An arginine in a loop near the N terminus stood out in this site, beside helices rich in alanine and leucine. It belonged to the target, an HTH merR-type domain-containing protein from Curtobacterium, and the binder was a nanobody. Every structure and outcome described here was computed, and none was measured in a laboratory.

Target sequence, possibly a single domain of the protein: MLLPEVRVDESVTISAAAALLGITVDTIRYYEKEGIAPAPDRGQDGWRRYDTAALSWLAGTVMLRGTGMSVQEMREYAAAYRAGADDVARLALLEQHHATVLARQAEVQRHLAALERKIEAYRETIAATGRSAS

Starting nanobody sequence: EVQLVESGGGTVQPGGSLRLSCEVSGTDYLLFSVGWDRQAPGKQRELVATINFGGRLKYADSVKGRFAISRDKDKNTVYLEMNNLKPEDTAVYYCDVEYLDLGTFRPRRSWGQGTQVTVSS

In silico complex, binder last:
């Protein structure tokens, strides 16, 4: 099923957006300052307002930062979107990052295996001597 | 995906009350808003009430002062208290959610199967 019509034309404050996304208000302001999130509309009360499009972009930003995408890479991704680059160009940026994440995952797996071997060595030493390690 | 379970419908006399519940569950979503739509026989589906993530409430003019929407964020459950029910409130009531799909990062809207509310003498 295609994405249904968005029902709510309501927006939330920056505090509510931060709470929804699990980040701080200062982080949202930082992303806006750095150009990786668009400047939000303001309501009649003068507060920043975040509609569903703004929240969706911010949520994607949070995810990409969580995977290790740098602020500079985020700027390039956001700039491509603003310049009207087609989906192919934006996909290429994401595919490059995906390859980087896979490489880091493989490295973490190698380090995890080494750690597991070290743990087992300690267990064997403790069992052989009857000592409780502290 | 989002799963919706509605409950609380039934038959009441005019002036009666009902409480509808909608439990929202699933994985990989962020909930933007939850609300209730209704559809009477031969009528178009209409918005009844919504509550967004920030707590802002919205009601159809026809139900203001009689219906109250609330949310238990701990359980992701939304309630519609319906008081002073009238025959024109007879309809199937649908839980209706707008959310961000974290698999695609696109806004989506989903609704349940509906629960029948009948107001008759």

Numbering runs sequentially along each chain and follows no antibody scheme. In the starting model, that arginine, target R7, formed a salt bridge with binder D96 and a hydrogen bond with binder S33. The nanobody's binding loops, CDR1, CDR2 and CDR3, each laid a phenylalanine against the target's helices: F32, F53 and F105, respectively. Each candidate was compared with the baseline, the best design up to that point.

## Candidate 1: position 105

What F to L at position 105 did to predicted binding was reduce it. In the baseline, this CDR3 ring rested on target A59, G60 and M63. Alanine and glycine leave a flat stretch on a helix, which a broad ring may cover better than a branched leucine. The candidate could not be placed reliably on the target, so its own contacts were unknown, and F105 stayed.

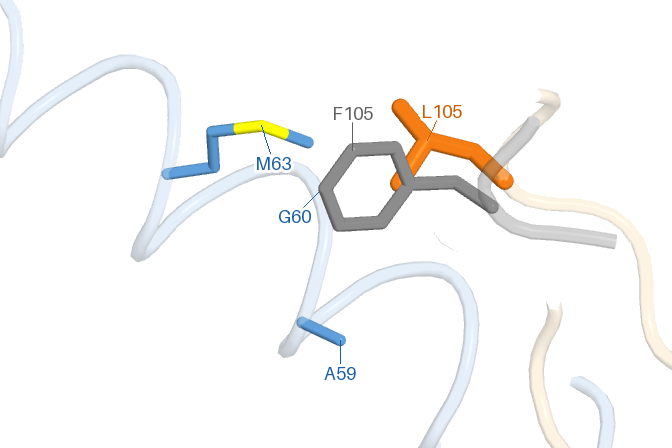
F to L at position 105, with the old side chain gray, the new one orange, and target A59, G60 and M63 blue. These views use one predicted model apiece and draw its polar contacts as dashes; the text counts only contacts that most of the models share.

## Candidate 2: positions 30 and 53

L to Y at position 30, together with F to M at position 53, was expected to lower affinity. Binder L30 in CDR1 had touched target L20, while F53 in CDR2 had covered target A16, A19 and L20. A bulkier tyrosine or a more flexible methionine might have fitted this nonpolar patch less well, but no dependable arrangement emerged to show how. Neither was kept.

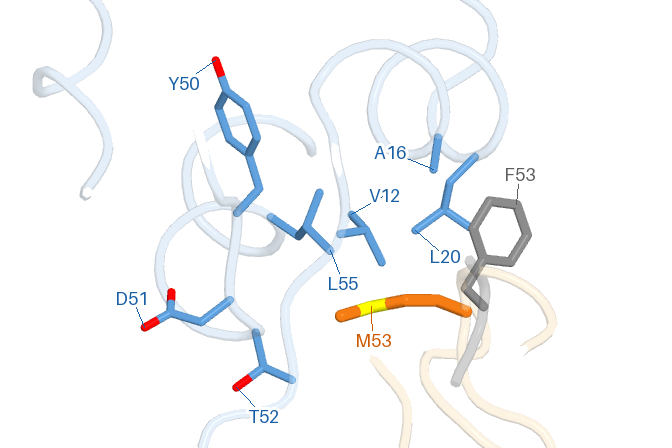
F to M at position 53, shown with target residues including V12, A16, L20 and L55.

## Candidate 3: positions 34 and 58

Under V to D at position 34 and K to Y at position 58, computed affinity moved downward. Binder V34 in CDR1 had only grazed target R7, as K58 in CDR2 had target E10. The new complex was too uncertain to interpret. Aspartate may have disturbed the nanobody's own packing, or tyrosine may have removed a useful positive charge near the target glutamate. Both were dropped.

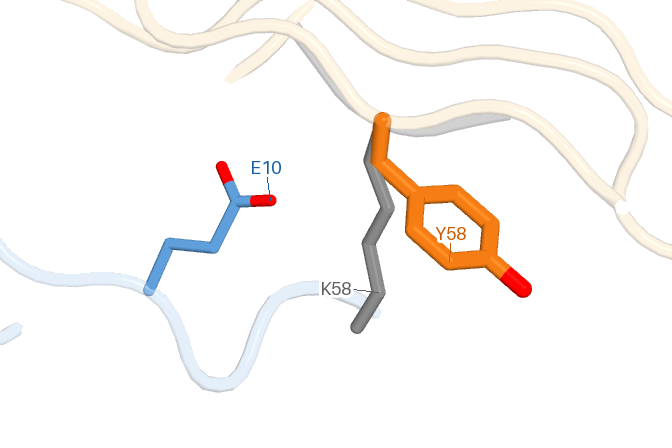
K to Y at position 58 near target E10, with the candidate laid onto the earlier design's pose.

## Candidate 4: position 99

Predicted affinity for Y to G at position 99 was compromised. This CDR3 tyrosine had made no consistent contact with the target, and the candidate's placement was unreliable, so contacts did not explain the loss. Glycine allows a backbone much more freedom and may have loosened the loop. Y99 remained.

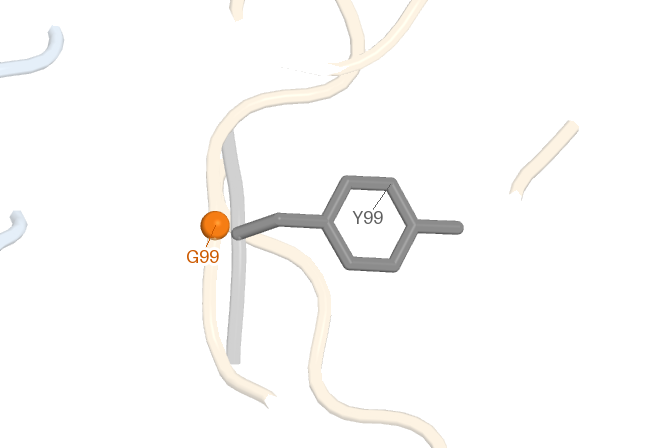
Y to G at position 99, with no target residue close enough to be drawn.

## Candidate 5: positions 53 and 96

The effect of F to Q at position 53 with D to G at position 96 was to reduce modelled binding. Binder D96 in CDR3 had held target R7 through a salt bridge and a backbone hydrogen bond, and glycine has no charge to offer. Glutamine, meanwhile, put a polar amide where binder F53 had met nonpolar helix residues. Either could have been costly, but no trustworthy geometry was obtained, and the baseline stood.

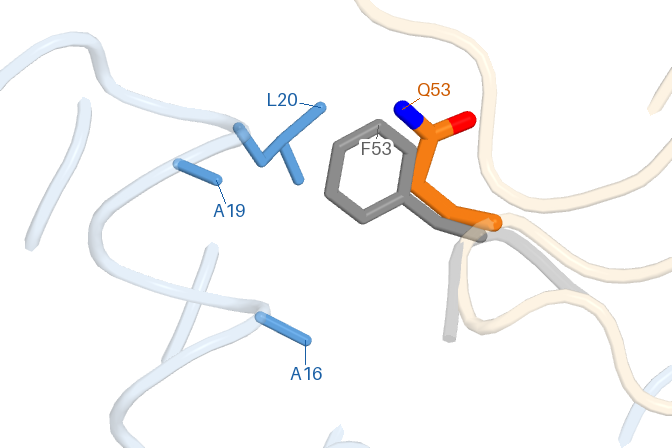
F to Q at position 53 beside target A16, A19 and L20.

## Candidate 6: positions 98 and 109

E to I at position 98 and R to D at position 109, both in CDR3, were expected to lower affinity for the target. Binder E98 had leaned on target V6, and binder R109 had lain against target R7 despite their shared charge. An isoleucine by a valine and an acid by an arginine look complementary on paper, yet the pair gave no well-defined complex. The old contacts left this unexplained, and neither replacement was retained.

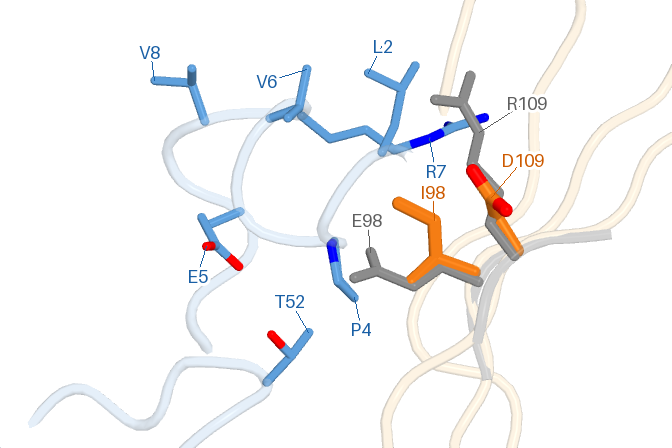
E to I at position 98 and R to D at position 109, with target residues including V6, R7 and T52.

## Candidate 7: positions 32 and 100

With F to N at position 32 and L to M at position 100, predicted affinity fell. Binder F32 had sat against target L20, T52 and L55, and binder L100 against target S56. Changing both may have spoiled the shared fit of CDR1 and CDR3 along that helix, although the candidate's position was too doubtful to check. The starting design remained the baseline.

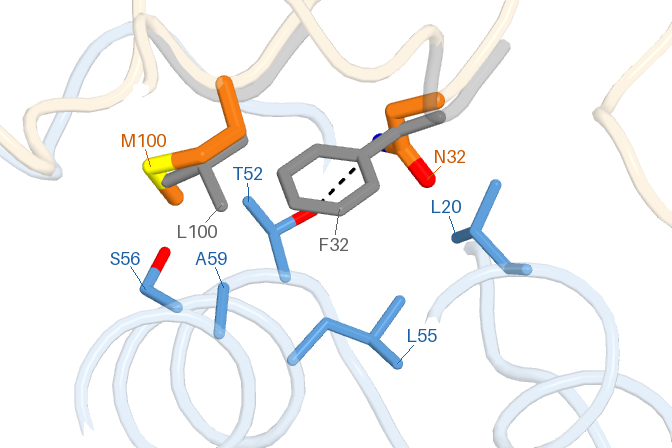
F to N at position 32 and L to M at position 100, near target L20, T52, L55, S56 and A59.

## Candidate 8: position 105

For H in place of F at position 105, computed affinity was compromised. Histidine kept a ring, but a smaller and more polar one, presumably a poorer partner for target A59, G60 and M63. Its contacts could not be assigned with confidence. Taken with the leucine result, this suggested a preference for a large aromatic side chain, and F105 stayed.

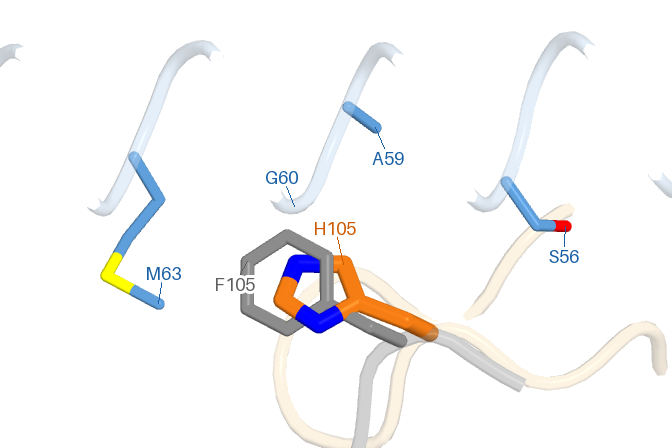
F to H at position 105 beside target S56, A59, G60 and M63.

## Candidate 9: positions 54 and 105

What G to E at position 54 and F to Y at position 105 did to predicted binding was improve it. Binder G54 in CDR2 had scarcely reached target V12 and A16, whereas glutamate had a side chain to lay against them. Tyrosine preserved the ring contacts with target A59, G60 and M63.

Elsewhere, binder K58 gained a salt bridge with target E10, binder F53 exchanged target A19 for V12 and L55, and binder L30 lost touch with target L20. The new contacts suggested a better seated CDR2, though neither replacement was tested alone. Both entered the baseline.

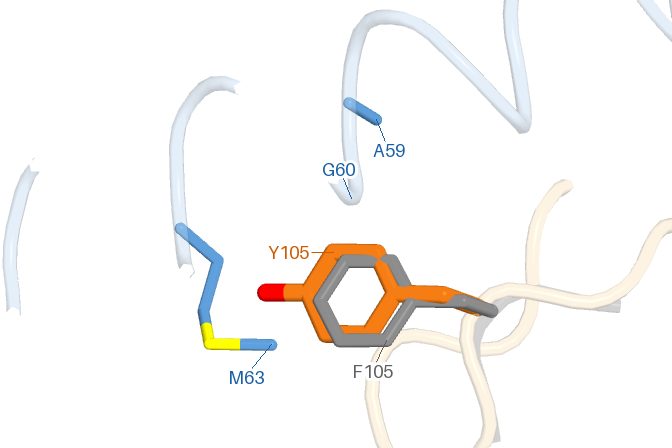
F to Y at position 105 beside target A59, G60 and M63.

## Candidate 10: position 100

L to I at position 100 was expected to raise affinity. Leucine had touched target S56, and isoleucine reached target L55 as well. The two side chains are equal in size but branch at different carbons, so the gain probably came from shape. Nearby, binder L30 regained target L20, while binder F32 left it and picked up target E10 and V12. I100 was carried forward with E54 and Y105.

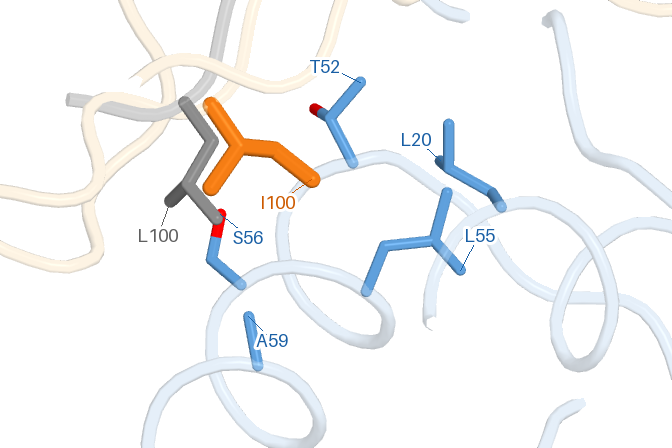
L to I at position 100 among target L20, T52, L55, S56 and A59.

## Candidate 11: positions 32 and 33

Under F to R at position 32 and S to E at position 33, modelled affinity moved sharply downward. Binder F32 had contacted target E10, V12, T52 and L55. Arginine kept L55, formed a salt bridge with target D9, and hydrogen bonded to T52 and the E10 backbone. Binder E33 traded serine's hydrogen bond to target R7 for a salt bridge, but sat close to the negative target E10.

That repulsion, or the cost of stripping water from charged groups, may have outweighed the new pairings. Both replacements were discarded.

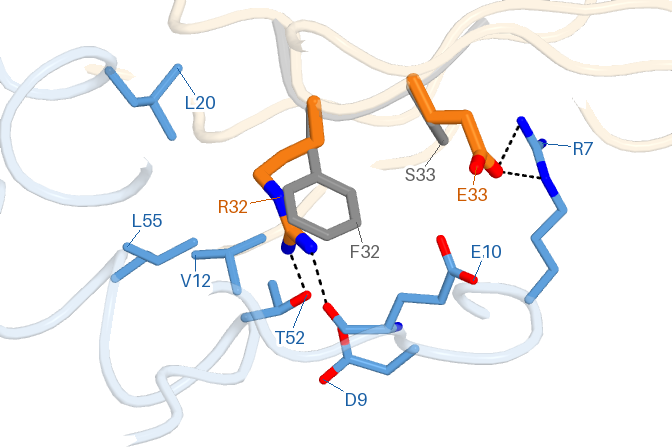
F to R at position 32 and S to E at position 33, with target residues including R7, D9, E10 and T52.

## Candidate 12: positions 30 and 98

Predicted affinity for L to Y at position 30 with E to Q at position 98 was essentially unaltered. Tyrosine kept leucine's contact with target L20 and added L21, while glutamine lost the contact with target T52 that binder E98 made in this baseline. The effects may have cancelled, or both may have been small. The baseline was kept.

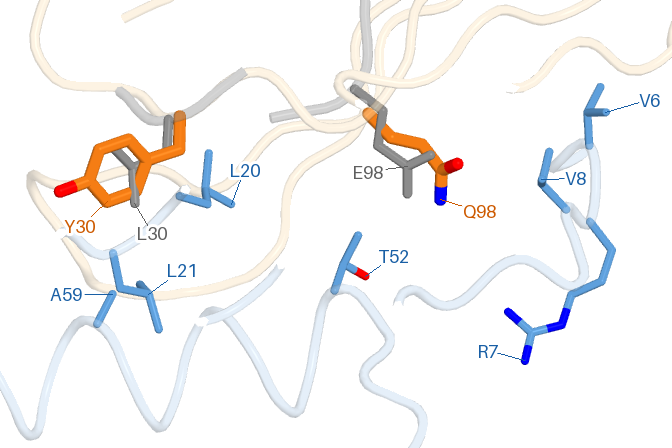
L to Y at position 30 and E to Q at position 98, with target residues including V6, L20, L21 and T52.

## Candidate 13: position 105

The effect of Y to V at position 105 was to reduce computed binding greatly. Valine still met target A59 and G60 but no longer reached M63. Because this replacement came alone, it gave good grounds for inferring that the patch favored a ring broad enough to span it, as the leucine and histidine results had suggested. Y105 stayed.

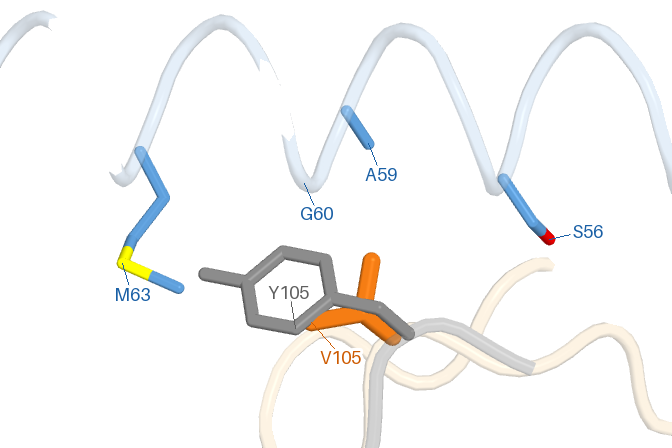
Y to V at position 105 beside target S56, A59, G60 and M63.

## Candidate 14: positions 56 and 97

R to K at position 56 and V to M at position 97 were expected to leave affinity about intact. Binder R56 in CDR2 had stood near the similarly charged target R49, and V97 in CDR3 had just brushed target R7. Neither new residue held a lasting contact. Any relief from repulsion may have been offset as binder T50 lost target R7 and binder E54 lost target V12. The pair was not adopted.

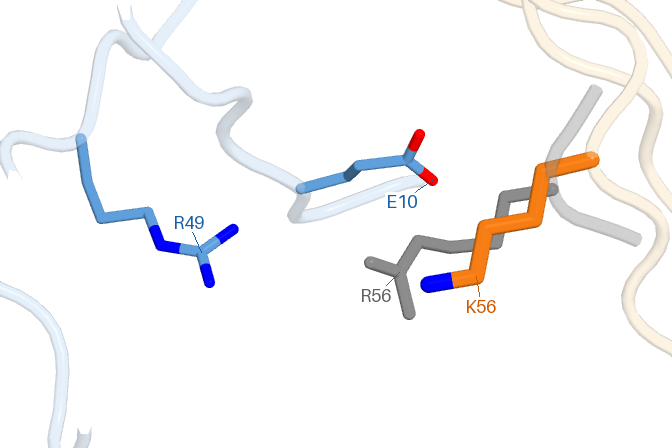
R to K at position 56 near target E10 and R49.

## Candidate 15: position 32

Under F to T at position 32, predicted affinity hardly moved. Threonine gave up the ring's broad packing for a hydrogen bond to target T52. Binder S33 gained a hydrogen bond to target E10, and binder I100 and P107 reached target A59 and A53, respectively, which may have compensated. The ring thus appeared replaceable here, but with no clear gain, F32 remained.

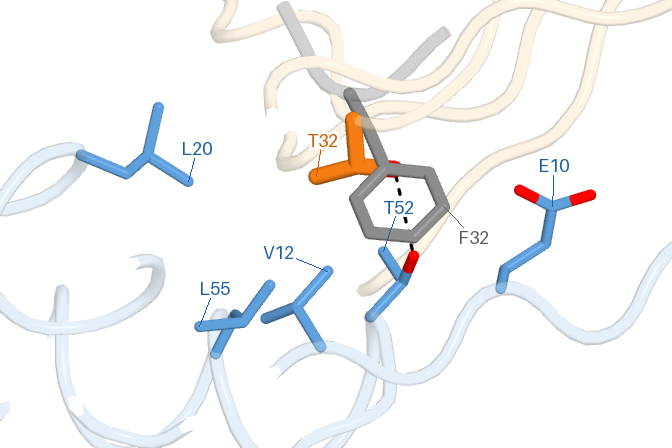
F to T at position 32 among target E10, V12, L20, T52 and L55.

## Candidate 16: positions 53 and 103

Computed affinity for F to I at position 53 with G to A at position 103 was improved. Isoleucine kept contact with target V12 and L20 but let go of A16, and binder position 103 in CDR3 had no stable contact before or after. Binder N52 also lost its hydrogen bond to target E10, so the contacts did not account for the gain. Isoleucine may have fitted more comfortably, or alanine may have stiffened its loop. Both joined the baseline.

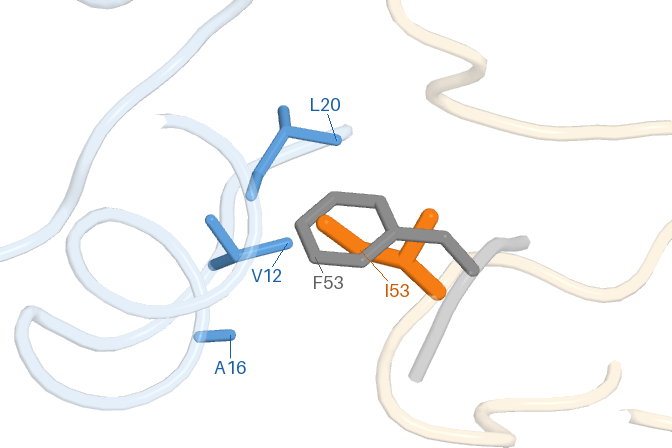
F to I at position 53 beside target V12, A16 and L20.

## Candidate 17: position 107

What P to T at position 107 did to modelled binding was reduce it. This CDR3 proline had rested on target T52 and S56. Threonine hydrogen bonded to both, while binder T50 lost contact with target R7. Proline's rigidity may have been worth more than hydrogen bonds that merely replace bonds to water. P107 stayed.

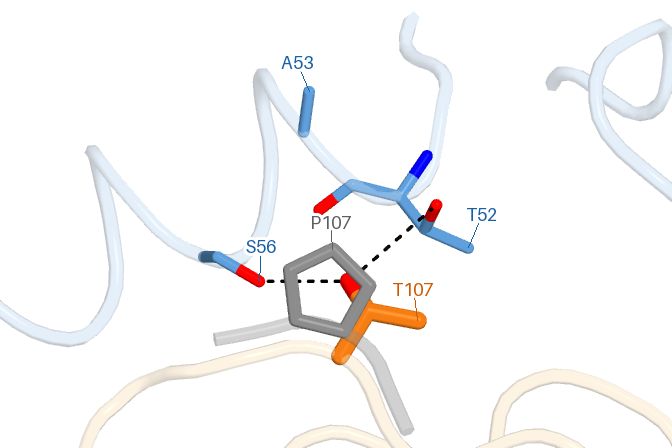
P to T at position 107 beside target T52, A53 and S56.

## The resulting design

The best design overall was candidate 16: EVQLVESGGGTVQPGGSLRLSCEVSGTDYLLFSVGWDRQAPGKQRELVATINIEGRLKYADSVKGRFAISRDKDKNTVYLEMNNLKPEDTAVYYCDVEYIDLATYRPRRSWGQGTQVTVSS

It carried F to I at position 53, G to E at position 54, L to I at position 100, G to A at position 103 and F to Y at position 105. Its predicted binding was far better than that of the starting design, and its interface was modelled with moderate confidence.

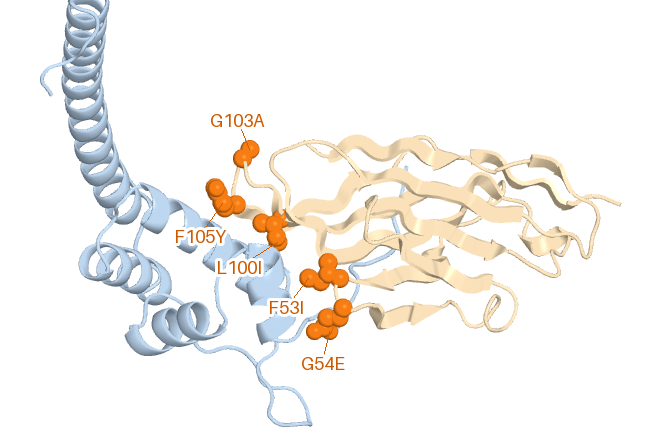
The whole final complex, with the target pale blue, the binder pale orange and the side chains that differ from the start as orange spheres.

## What the predictions favored

The clearest preference was for a large aromatic ring at binder position 105, spanning target A59, G60 and M63. Along the same helix, the predictions favored isoleucine over leucine at binder position 100 and proline over threonine at 107, together covering target T52, L55 and S56. Binder position 32 accepted phenylalanine or threonine.

In CDR2, the favored design set nonpolar I53 against target V12 and L20. Its E54 lay on target V12 and A16, hydrogen bonded to T13 and paired with R49, while its K58 paired with target E10. Binder D96 and S33 held target R7. These positions were only changed alongside others, so their separate contributions remained uncertain.

The predictions disfavored smaller side chains at binder position 105, glycine at 99, and the charged combination of R32 and E33. Added hydrogen bonds and salt bridges did not reliably raise predicted affinity. The target appeared to favor well-fitted nonpolar side chains on its helices, with complementary charges placed at its loops.